The binder covered a largely helical surface of a YhgA-like transposase from Gammaproteobacteria, where aromatic and aliphatic side chains lay beside a stretch rich in acidic residues.

Target sequence: MAAALFRLEHNRDEQDMLQVLGHLVDWLKAPEQTGLRRSFVVWIRRVMLPHRAPGPLPEFNDLQDLHEVHDMLAEHIKKWPERWEEKGRQEGRQEAEAHALESKRNAVRKLIALTEMDDQTIAEIEELPIEEVARIRAETQH

The starting design was a 92-residue minibinder with four helices: SEEEEERRRERIFLLDLSFAIFLLKLVRIVKNSGSPERKRKIKKELKKMAEPEGMRKIMQIFAERYGLDPEEYDELVEPFQEFLKFIKEELQ

Predicted complex (target, then binder):
């Protein structure tokens, strides 16, 4: 399950994102989560929907409507590869890929320095082989 | 420009989603791990993030990936503090 959450880098796998969103919806369905559900819906509205729906937005204060949120996010995410591929072509694909990989390595270094999480956890977070995380740790802890 | 502002909003969106996924990954690892030491270390990191400055520090790691400065993502800290309170209940 955790591995499915971390496949964004490789094509932003639509199925993995739908599984993540599905679990979020299931988790938020509990009636006692009304306050946190409202906070999460506000968070989605501020971040997710400006990129997806220029028209009037439905009211997402009810968890019974979270299936609709899932569907709208899934449709929005489906369009990401098309938009990112176009921007990557304009910015030089090889340079963008090298920058992205270096950004992951930098995040690993900072997670190693700032947290006590183990290599397996850091590897799951950044979706890198655990051996590469271990190598980076050895380089920084000489 | 309008195009530069749209790209900035997309980068903020990517940070928001990435950080939400990051927090969910931590919770799921704690729930599924059979290692008490691993659980303890992750719970310690989640506790640090319950303070705004602690959350800002970790969020910056992900924000740097998208070239975002603290002023550009500072408004996300309070919503993620509320989100963290919610998912912390899953660990009770």
């Amino acid at each position: 399950m955790a591995a499915a959450l971390f496949r964004l880098e490789h094509n932003r796998d639509e199925q993995d994102m739908l599984q993540v969103l599905g679990h979020l919806v299931d988790w938020l369905k509990a009636p006692e989560q009304t306050g946190l559900r409202r906070s999460f819906v506000v968070w989605i509205r501020r971040v997710m929907l400006p990129h997806r729906a220029p028209g009037p937005l439905p009211e997402f204060n009810d968890l019974q409507d979270l299936h609709e949120v899932h569907d709208m996010l899934a449709e929005h995410i489906k369009k990401w590869p098309e938009r990112w591929e176009e921007k990557g072509r304009q910015e030089g694909r090889q340079e963008a890929e090298a920058h992205a990989l270096e950004s992951k390595r930098n995040a690993v270094r900072k997670l190693i320095a700032l947290t006590e999480m183990d290599d397996q956890t850091i590897a799951e977070i950044e979706e890198l082989p655990i051996e590469e995380v271990a190598r980076i740790r050895a380089e920084t802890q000489h | 420009s309008e195009e530069e502002e749209e790209r900035r909003r997309e980068r903020i969106f990517l940070l928001d989603l990435s950080f939400a996924i990051f927090l969910l990954k931590l919770v799921r690892i704690v729930k599924n791990s059979g290692s008490p030491e691993r659980k303890r270390k992750i719970k310690k990191e989640l506790k640090k993030m319950a303070e705004p400055e602690g959350m800002r520090k970790i969020m910056q790691i992900f924000a740097e990936r998208y070239g975002l400065d603290p002023e550009e993502y500072d408004e996300l800290v309070e919503p993620f503090q509320e989100f963290l309170k919610f998912i912390k209940e899953e660990l009770q």

All structures and binding effects described here were predicted, and none was measured. Replaced residues always belong to the binder, and the partners they touch belong to the target.

Round 1 changed arginine 38 to glutamine and arginine 65 to tyrosine. Arg38, in helix 2, formed salt bridges with Asp118 and Glu124, while Arg65, in helix 3, paired with Glu126. Predicted affinity was severely compromised. The variant could not be placed reliably on the target, so its contacts were unknown, but removing two positive charges facing acidic residues was a plausible cause.

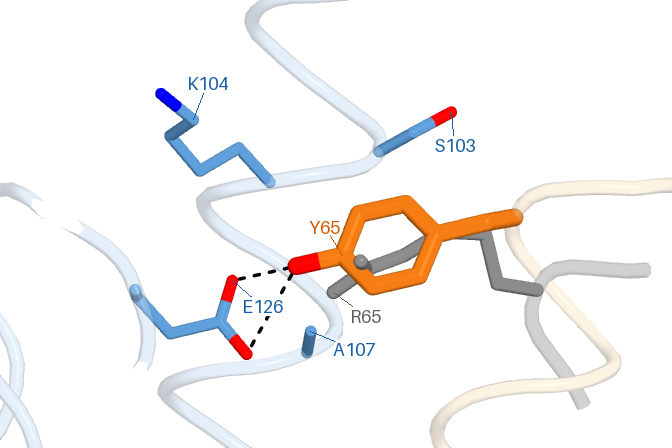
Arginine 65 to tyrosine near Ser103 and Glu126, with the old side chain gray, the new one orange and target residues blue. Only one of the repeated predictions is pictured each time, with dashes for its possible hydrogen bonds; the description keeps to bonds found in a majority of the models.

Round 2 changed phenylalanine 13 to lysine, lysine 57 to glutamate and phenylalanine 83 to leucine. Phe13, in helix 1, lay against Met48, His76 and Trp80; Lys57, in helix 3, against Leu114; and Phe83, in helix 4, against Phe40. Against the running best, the variant tied on predicted affinity. Lys13 found no lasting partner, Glu57 still touched Leu114, and Leu83 met Trp43. The ring at 13 seemed dispensable.

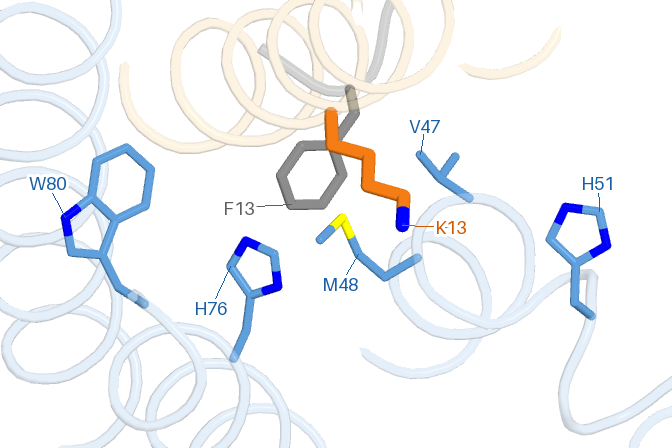
Phenylalanine 13 to lysine, with Met48, His76 and Trp80.

Round 3 changed phenylalanine 13 to aspartate, isoleucine 29 to methionine and phenylalanine 86 to asparagine. Phe13 sat by Met48, Ile29 touched Glu124, and Phe86 had no consistent partner. Neither the variant nor the running best emerged as the better predicted binder. Asp13 paired with Arg52, perhaps offsetting the lost packing, while Met29 added Thr121 and Asn86 grazed Ser39.

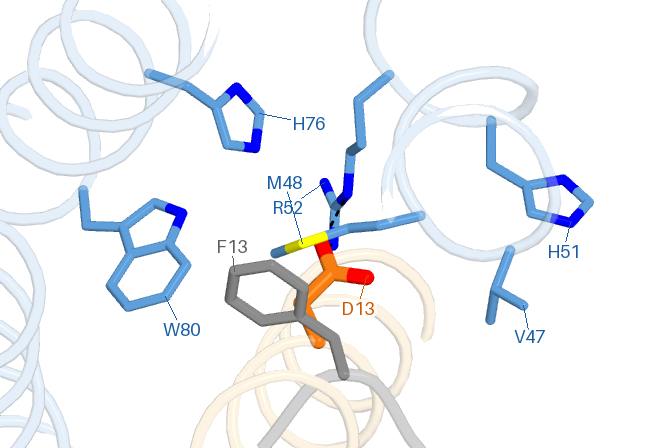
Phenylalanine 13 to aspartate, with Met48, Arg52 and Trp80.

Round 4 changed lysine 41 to arginine and glutamate 45 to aspartate, both in helix 2. Lys41 touched the target's loop at Glu116, and Glu45 hydrogen-bonded to that residue's backbone. The modeled complex suggested essentially no change in binding. Both new residues bonded to the same backbone, so these charge-conserving replacements probably did much the same job.

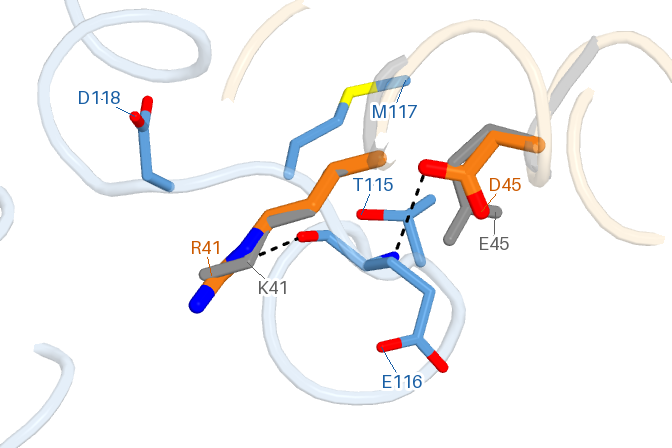
Glutamate 45 to aspartate and lysine 41 to arginine beside Thr115 through Asp118, with the old binder overlaid on the new pose.

Round 5 changed lysine 25 to glutamine, glutamate 45 to phenylalanine and phenylalanine 86 to tyrosine. Lys25, in helix 1, bonded to the backbone of Glu124 and Ile125 and paired with Glu127; Glu45 held the Glu116 backbone; Phe86 was free. Predicted affinity was compromised. Gln25 lay against Val20 and Leu24, Phe45 against Thr115 and Met117, and Tyr86 against Ser39. Giving up polar bonds at two sites together may have cost more than the packing returned.

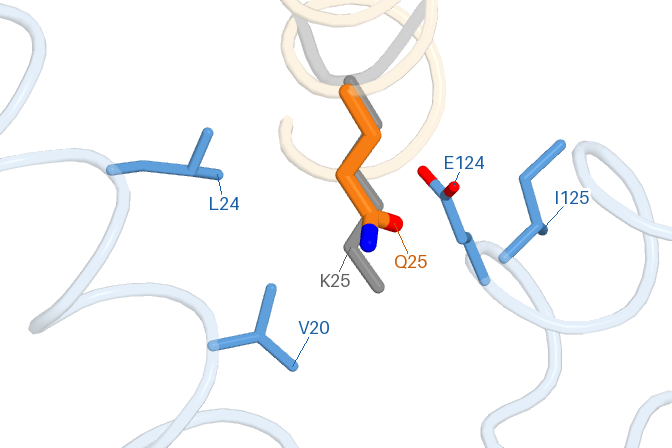
Lysine 25 to glutamine among Val20, Leu24, Glu124 and Ile125, with the old binder overlaid on the new pose.

Round 6 changed leucine 14 to valine and lysine 25 to arginine. Leu14 rested on Trp80, and Lys25 bonded around Glu124, Ile125 and Glu127. Against the running best, the variant lost on predicted affinity. Arg25 kept those bonds, while Val14 touched Met17 instead of Trp80. The shorter valine was a suspect, though arginine's extra bulk could not be excluded.

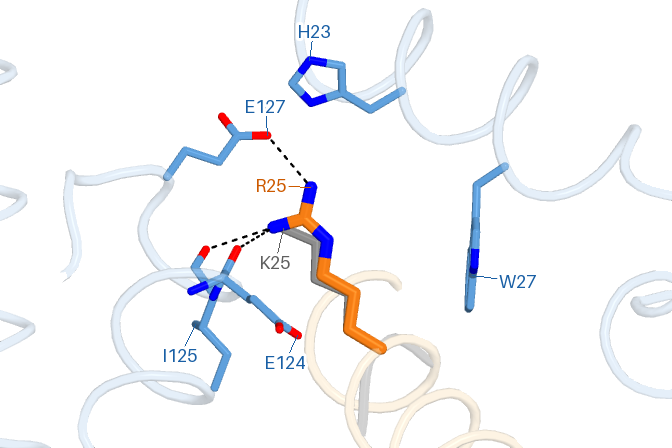
Lysine 25 to arginine near Glu124, Ile125 and Glu127, with the old binder overlaid on the new pose.

Round 7 changed glutamate 10 to proline, lysine 57 to glutamine and isoleucine 87 to valine. Only Lys57 had a regular partner, Leu114. Neither design was predicted to be the better binder. Pro10 reached Trp80, Gln57 kept Leu114, and Val87 brushed Ser39. The contact with Leu114 apparently needed no positive charge.

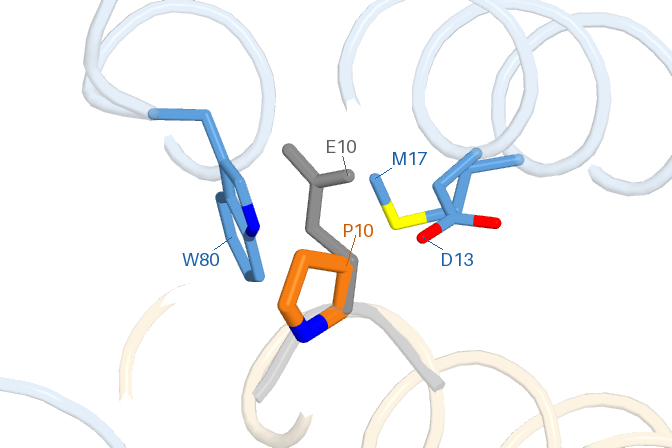
Glutamate 10 to proline near Asp13, Met17 and Trp80, with the old binder overlaid on the new pose.

Round 8 changed glutamate 2 to methionine and phenylalanine 80 to glutamine. Glu2 had no stable contact, and Phe80, in helix 4, leaned on Trp43. The modeled complex suggested tighter binding, and this variant became the running best. Met2 remained free and Gln80 only skimmed Trp43, but the binder shifted, bringing its Glu10 to His76, Leu14 to Glu14 and Ile21 to Leu21. Removing a bulky ring may have let helix 1 settle, although neither replacement was tested alone.

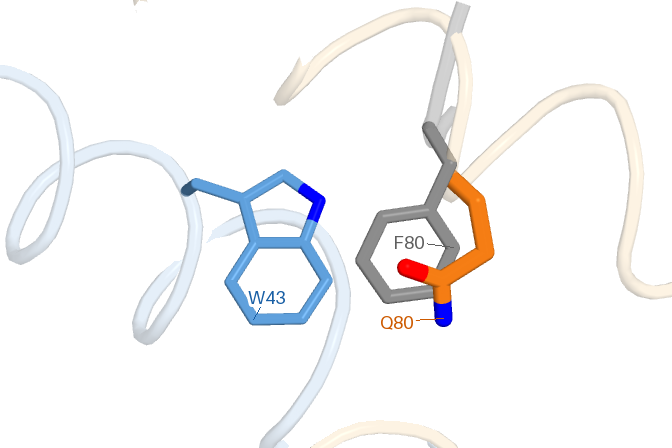
Phenylalanine 80 to glutamine beside Trp43, with the old binder overlaid on the new pose.

Round 9 changed phenylalanine 13 to glutamine and isoleucine 29 to lysine. Phe13 now touched Met48 and Arg52, and Ile29 touched Thr121 and Glu124. Predicted affinity was compromised. Gln13 bonded to the Val47 backbone and Lys29 paired with Glu124, but the binder moved and its Glu10 left His76 and Trp80. The new polar bonds may not have repaid that displacement.

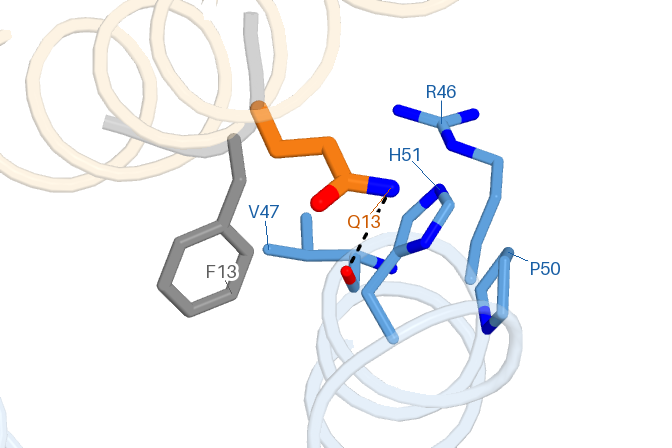
Phenylalanine 13 to glutamine near Arg46, Val47 and Pro50, with the old binder overlaid on the new pose.

Round 10 changed glutamate 10 to methionine and phenylalanine 22 to isoleucine. Glu10 touched His76 and hydrogen-bonded to Trp80, while Phe22 lay on Ile125. The variant lost to the running best on predicted affinity. Met10 touched Asp13 and Trp80, and Ile22 kept Ile125. The pose shifted, however, pulling the binder's Leu17 and Ile21 off Met17, which probably loosened the hydrophobic packing.

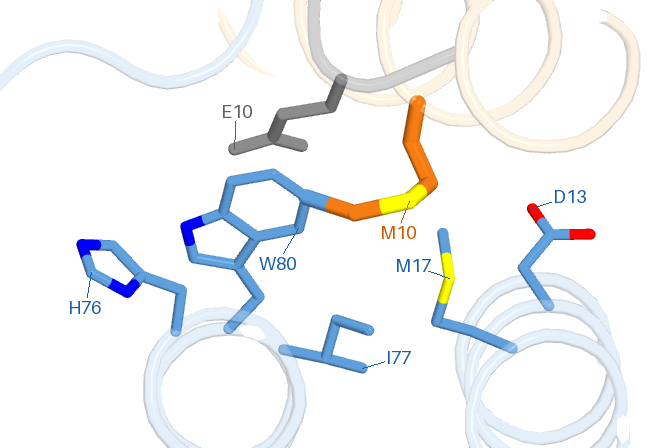
Glutamate 10 to methionine, with Asp13, His76 and Trp80.

Round 11 changed glutamate 10 to phenylalanine, lysine 57 to alanine and phenylalanine 83 to leucine. Glu10 met His76 and Trp80, Lys57 grazed Leu114, and Phe83 lay against Phe40 and Trp43. Of the two designs, the better predicted binder was the running best. Ala57 and Leu83 had the same partners as before, but Phe10 went to His10, and the binder's Ile21 left Met17 and Leu21. Helix 1 may have been less well seated, with no single replacement clearly responsible.

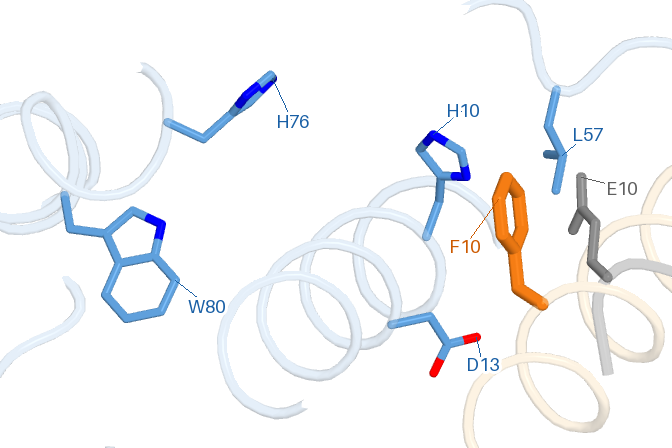
Glutamate 10 to phenylalanine, with His10, His76 and Trp80.

Round 12 changed lysine 25 to isoleucine, lysine 44 to glutamate and isoleucine 61 to valine. Lys25 paired with Glu127 and Lys44 with Glu116, while Ile61, in helix 3, nestled among Ala107, Lys110, Leu111 and Leu114. The modeled complex suggested about the same binding. Glu44 had no partner and Val61 lost Leu114, but Ile25 lay against Leu24 and Ile125. Hydrophobic packing could apparently stand in for the lysine's polar bonds.

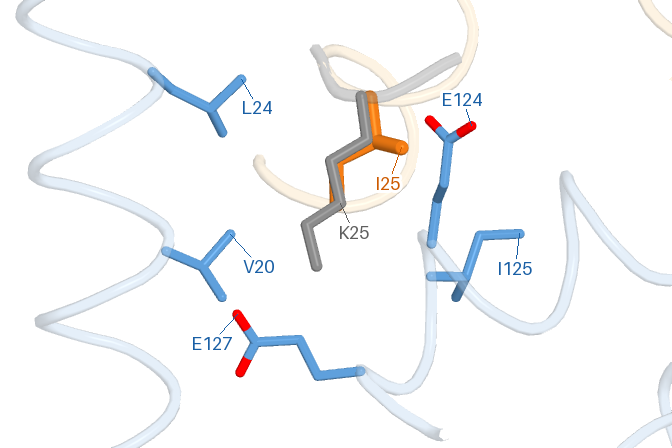
Lysine 25 to isoleucine, with Leu24, Ile125 and Glu127.

Round 13 changed glutamate 10 to phenylalanine, phenylalanine 13 to lysine and aspartate 16 to alanine. Along helix 1, Glu10 touched His76 and Trp80, Phe13 touched Met48 and Arg52, and Asp16 touched Met48. Predicted affinity improved, making this the running best. Phe10 lay against His76, Lys13 bonded to the Met48 backbone, and Ala16 met Trp43. Removing a charge from beside hydrophobic residues plausibly helped. The first two replacements had each appeared earlier without a gain, which pointed to Ala16 or to the combination.

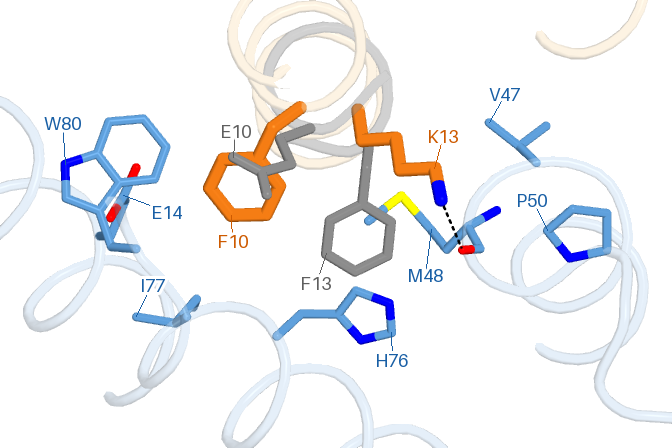
Phenylalanine 13 to lysine and glutamate 10 to phenylalanine, with Met48, His76 and Trp80.

Round 14 changed lysine 57 to alanine and phenylalanine 83 to leucine. Lys57 touched Leu114, and Phe83 now spanned Leu36, Ser39, Phe40 and Trp43. Against the running best, the variant lost on predicted affinity. Ala57 hardly reached Leu114, and Leu83 kept only Phe40 and Trp43. This pair had also featured in round 11. Leu83 had been tolerated in round 2, so either the ring mattered more in the later poses or the alanine was costly.

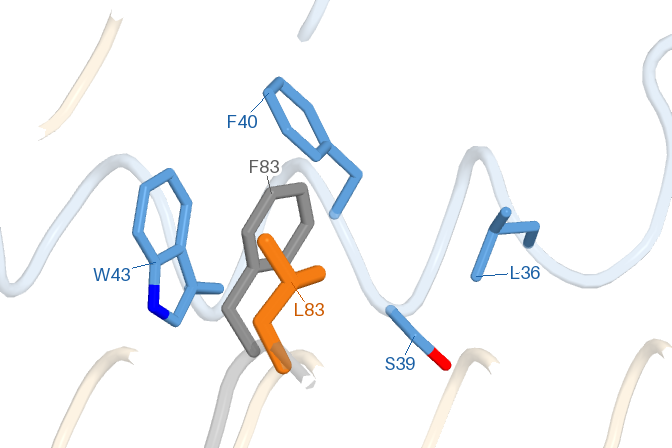
Phenylalanine 83 to leucine, with Leu36, Ser39, Phe40 and Trp43.

Round 15 changed phenylalanine 10 to leucine and arginine 28 to tyrosine. Phe10 rested on His76, and Arg28, in helix 1, lay along Leu24 and Trp27. The running best was the better predicted binder by a wide margin. Leu10 moved to His10, Asp13 and Glu14, and Tyr28 touched Trp27 and Gln33. The binder's Lys13 and Leu17 lost their Met48 contacts, suggesting that altering two well-separated points had dislodged the helix.

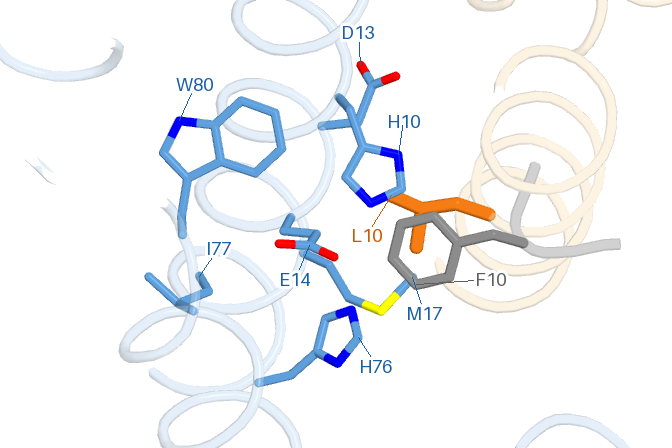
Phenylalanine 10 to leucine, with His10, Asp13, Glu14 and His76.

Round 16 changed serine 18 to alanine, lysine 44 to glutamate and phenylalanine 62 to tyrosine. Ser18 grazed Met17, Lys44 paired with Glu116, and Phe62 brushed Ile125 and Glu126. The modeled complex suggested no appreciable change in binding. Ala18 stayed marginal, Glu44 lost the salt bridge, and Tyr62 hydrogen-bonded to Glu126. These effects were probably small or offsetting.

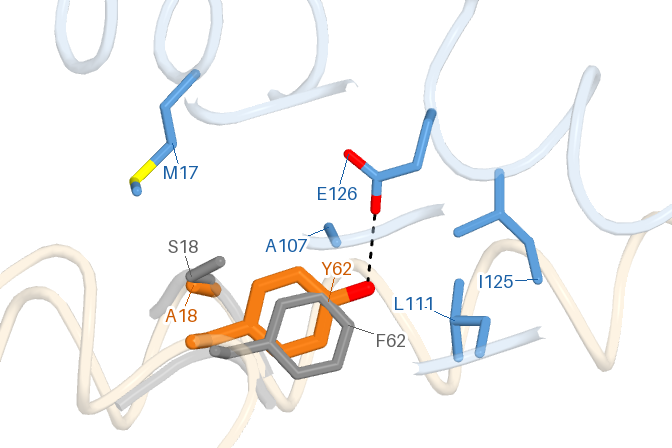
Phenylalanine 62 to tyrosine and serine 18 to alanine, with Met17, Ile125 and Glu126.

Round 17 changed phenylalanine 10 to tryptophan and lysine 44 to glutamate. Their partners had been His76 and Glu116, respectively. Predicted affinity was essentially unaltered. Trp10 hydrogen-bonded to His76 and reached Met72 and Leu73, so there seemed to be room for a larger ring. Glu44 again lacked a partner, and its repeated appearance in ties suggested that the salt bridge contributed little.

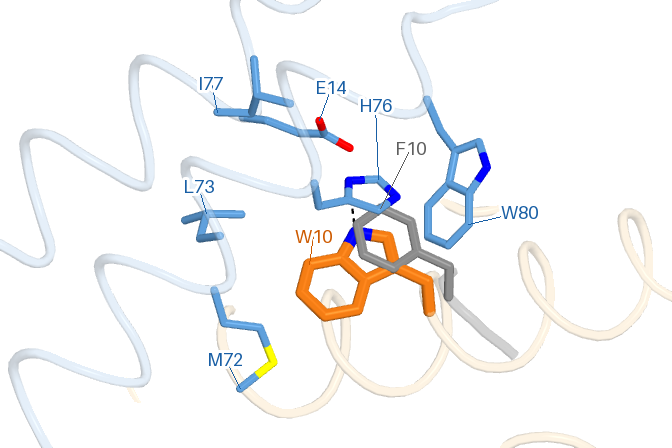
Phenylalanine 10 to tryptophan, with Met72, Leu73 and His76.

Round 18 changed arginine 28 to methionine, isoleucine 61 to threonine and glutamate 82 to aspartate. Arg28 lay along Leu24 and Trp27, Ile61 sat among Ala107, Lys110, Leu111 and Leu114, and Glu82 grazed Arg46. The variant lost heavily to the running best on predicted affinity. Thr61 gave up both leucines, Asp82 had no partner, and Met28 touched Trp27, Gln33 and Leu36 as the binder shifted off Met48. A hydroxyl probably suited the leucine patch poorly, but the same slippage had accompanied the replacement of Arg28 in round 15.

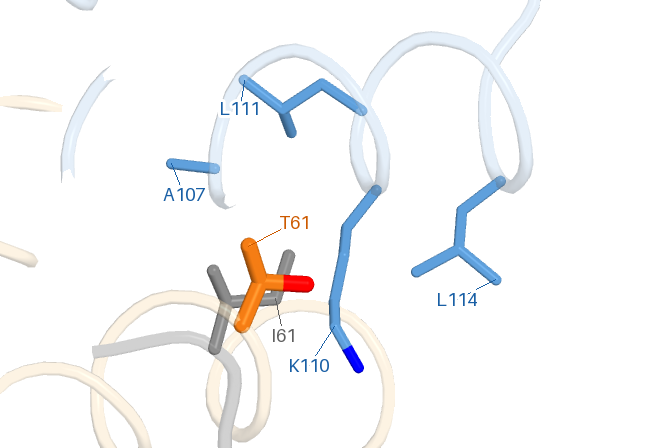
Isoleucine 61 to threonine, with Ala107, Lys110, Leu111 and Leu114.

Round 19 changed phenylalanine 10 to asparagine and arginine 38 to glutamine. Phe10 touched His76, while Arg38 paired with Asp118 and hydrogen-bonded to Thr121. The running best was by far the better predicted binder. Asn10 moved to Trp80 and Trp84, and Gln38 hydrogen-bonded to Asp118 and Thr121 without a salt bridge. Together with round 1, this suggested that the charge at 38 mattered, though it was never removed alone.

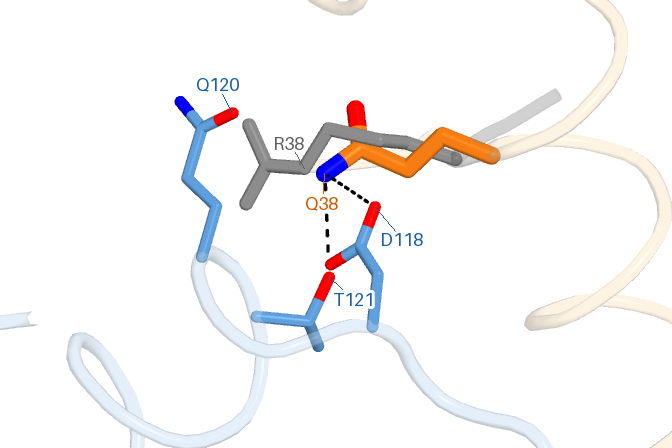
Arginine 38 to glutamine, with Asp118, Gln120 and Thr121.

The best design overall came from round 13 and carried Met2, Phe10, Lys13, Ala16 and Gln80. It was predicted to bind far better than the start, with a confidently modeled interface.

Final sequence: SMEEEERRRFRIKLLALSFAIFLLKLVRIVKNSGSPERKRKIKKELKKMAEPEGMRKIMQIFAERYGLDPEEYDELVEPQQEFLKFIKEELQ

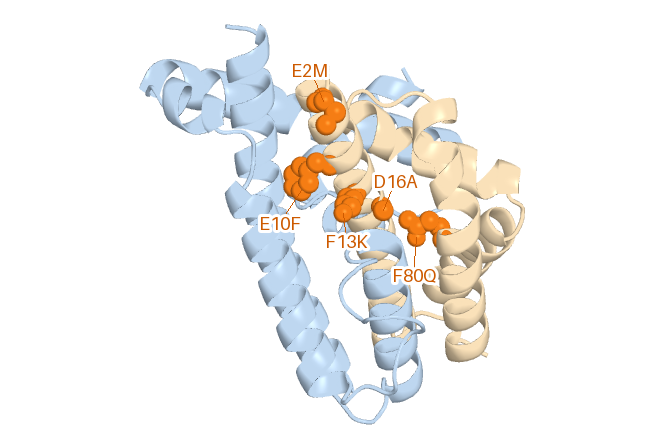
The final complex, with the target pale blue, the binder pale orange and side chains that differ from the start as orange spheres.

For this target, the predictions favored a hydrophobic face on helix 1, with the binder's Leu17, Ile21 and Leu24 covering the target's Met17, Leu21, Leu28 and Met48. They favored an aromatic ring at binder position 10 against His76, together with lysine at 13 and alanine at 16. Beside the target's Trp43, the preferred arrangement had glutamine at 80 and phenylalanine at 83. Position 61 appeared to need a branched hydrophobic side chain against Leu111, and the acidic stretch favored arginine at 38 and possibly 65, facing Asp118 and Glu126.

Binder positions 44 and 62 tolerated the replacements tried. The predictions argued against neutralizing Arg38, replacing Arg28, putting threonine at 61, or shrinking 57 and 83 together, although each warning rested on combined replacements. Across the rounds, new contacts were seldom rewarded when helix 1 slipped from its hydrophobic seat.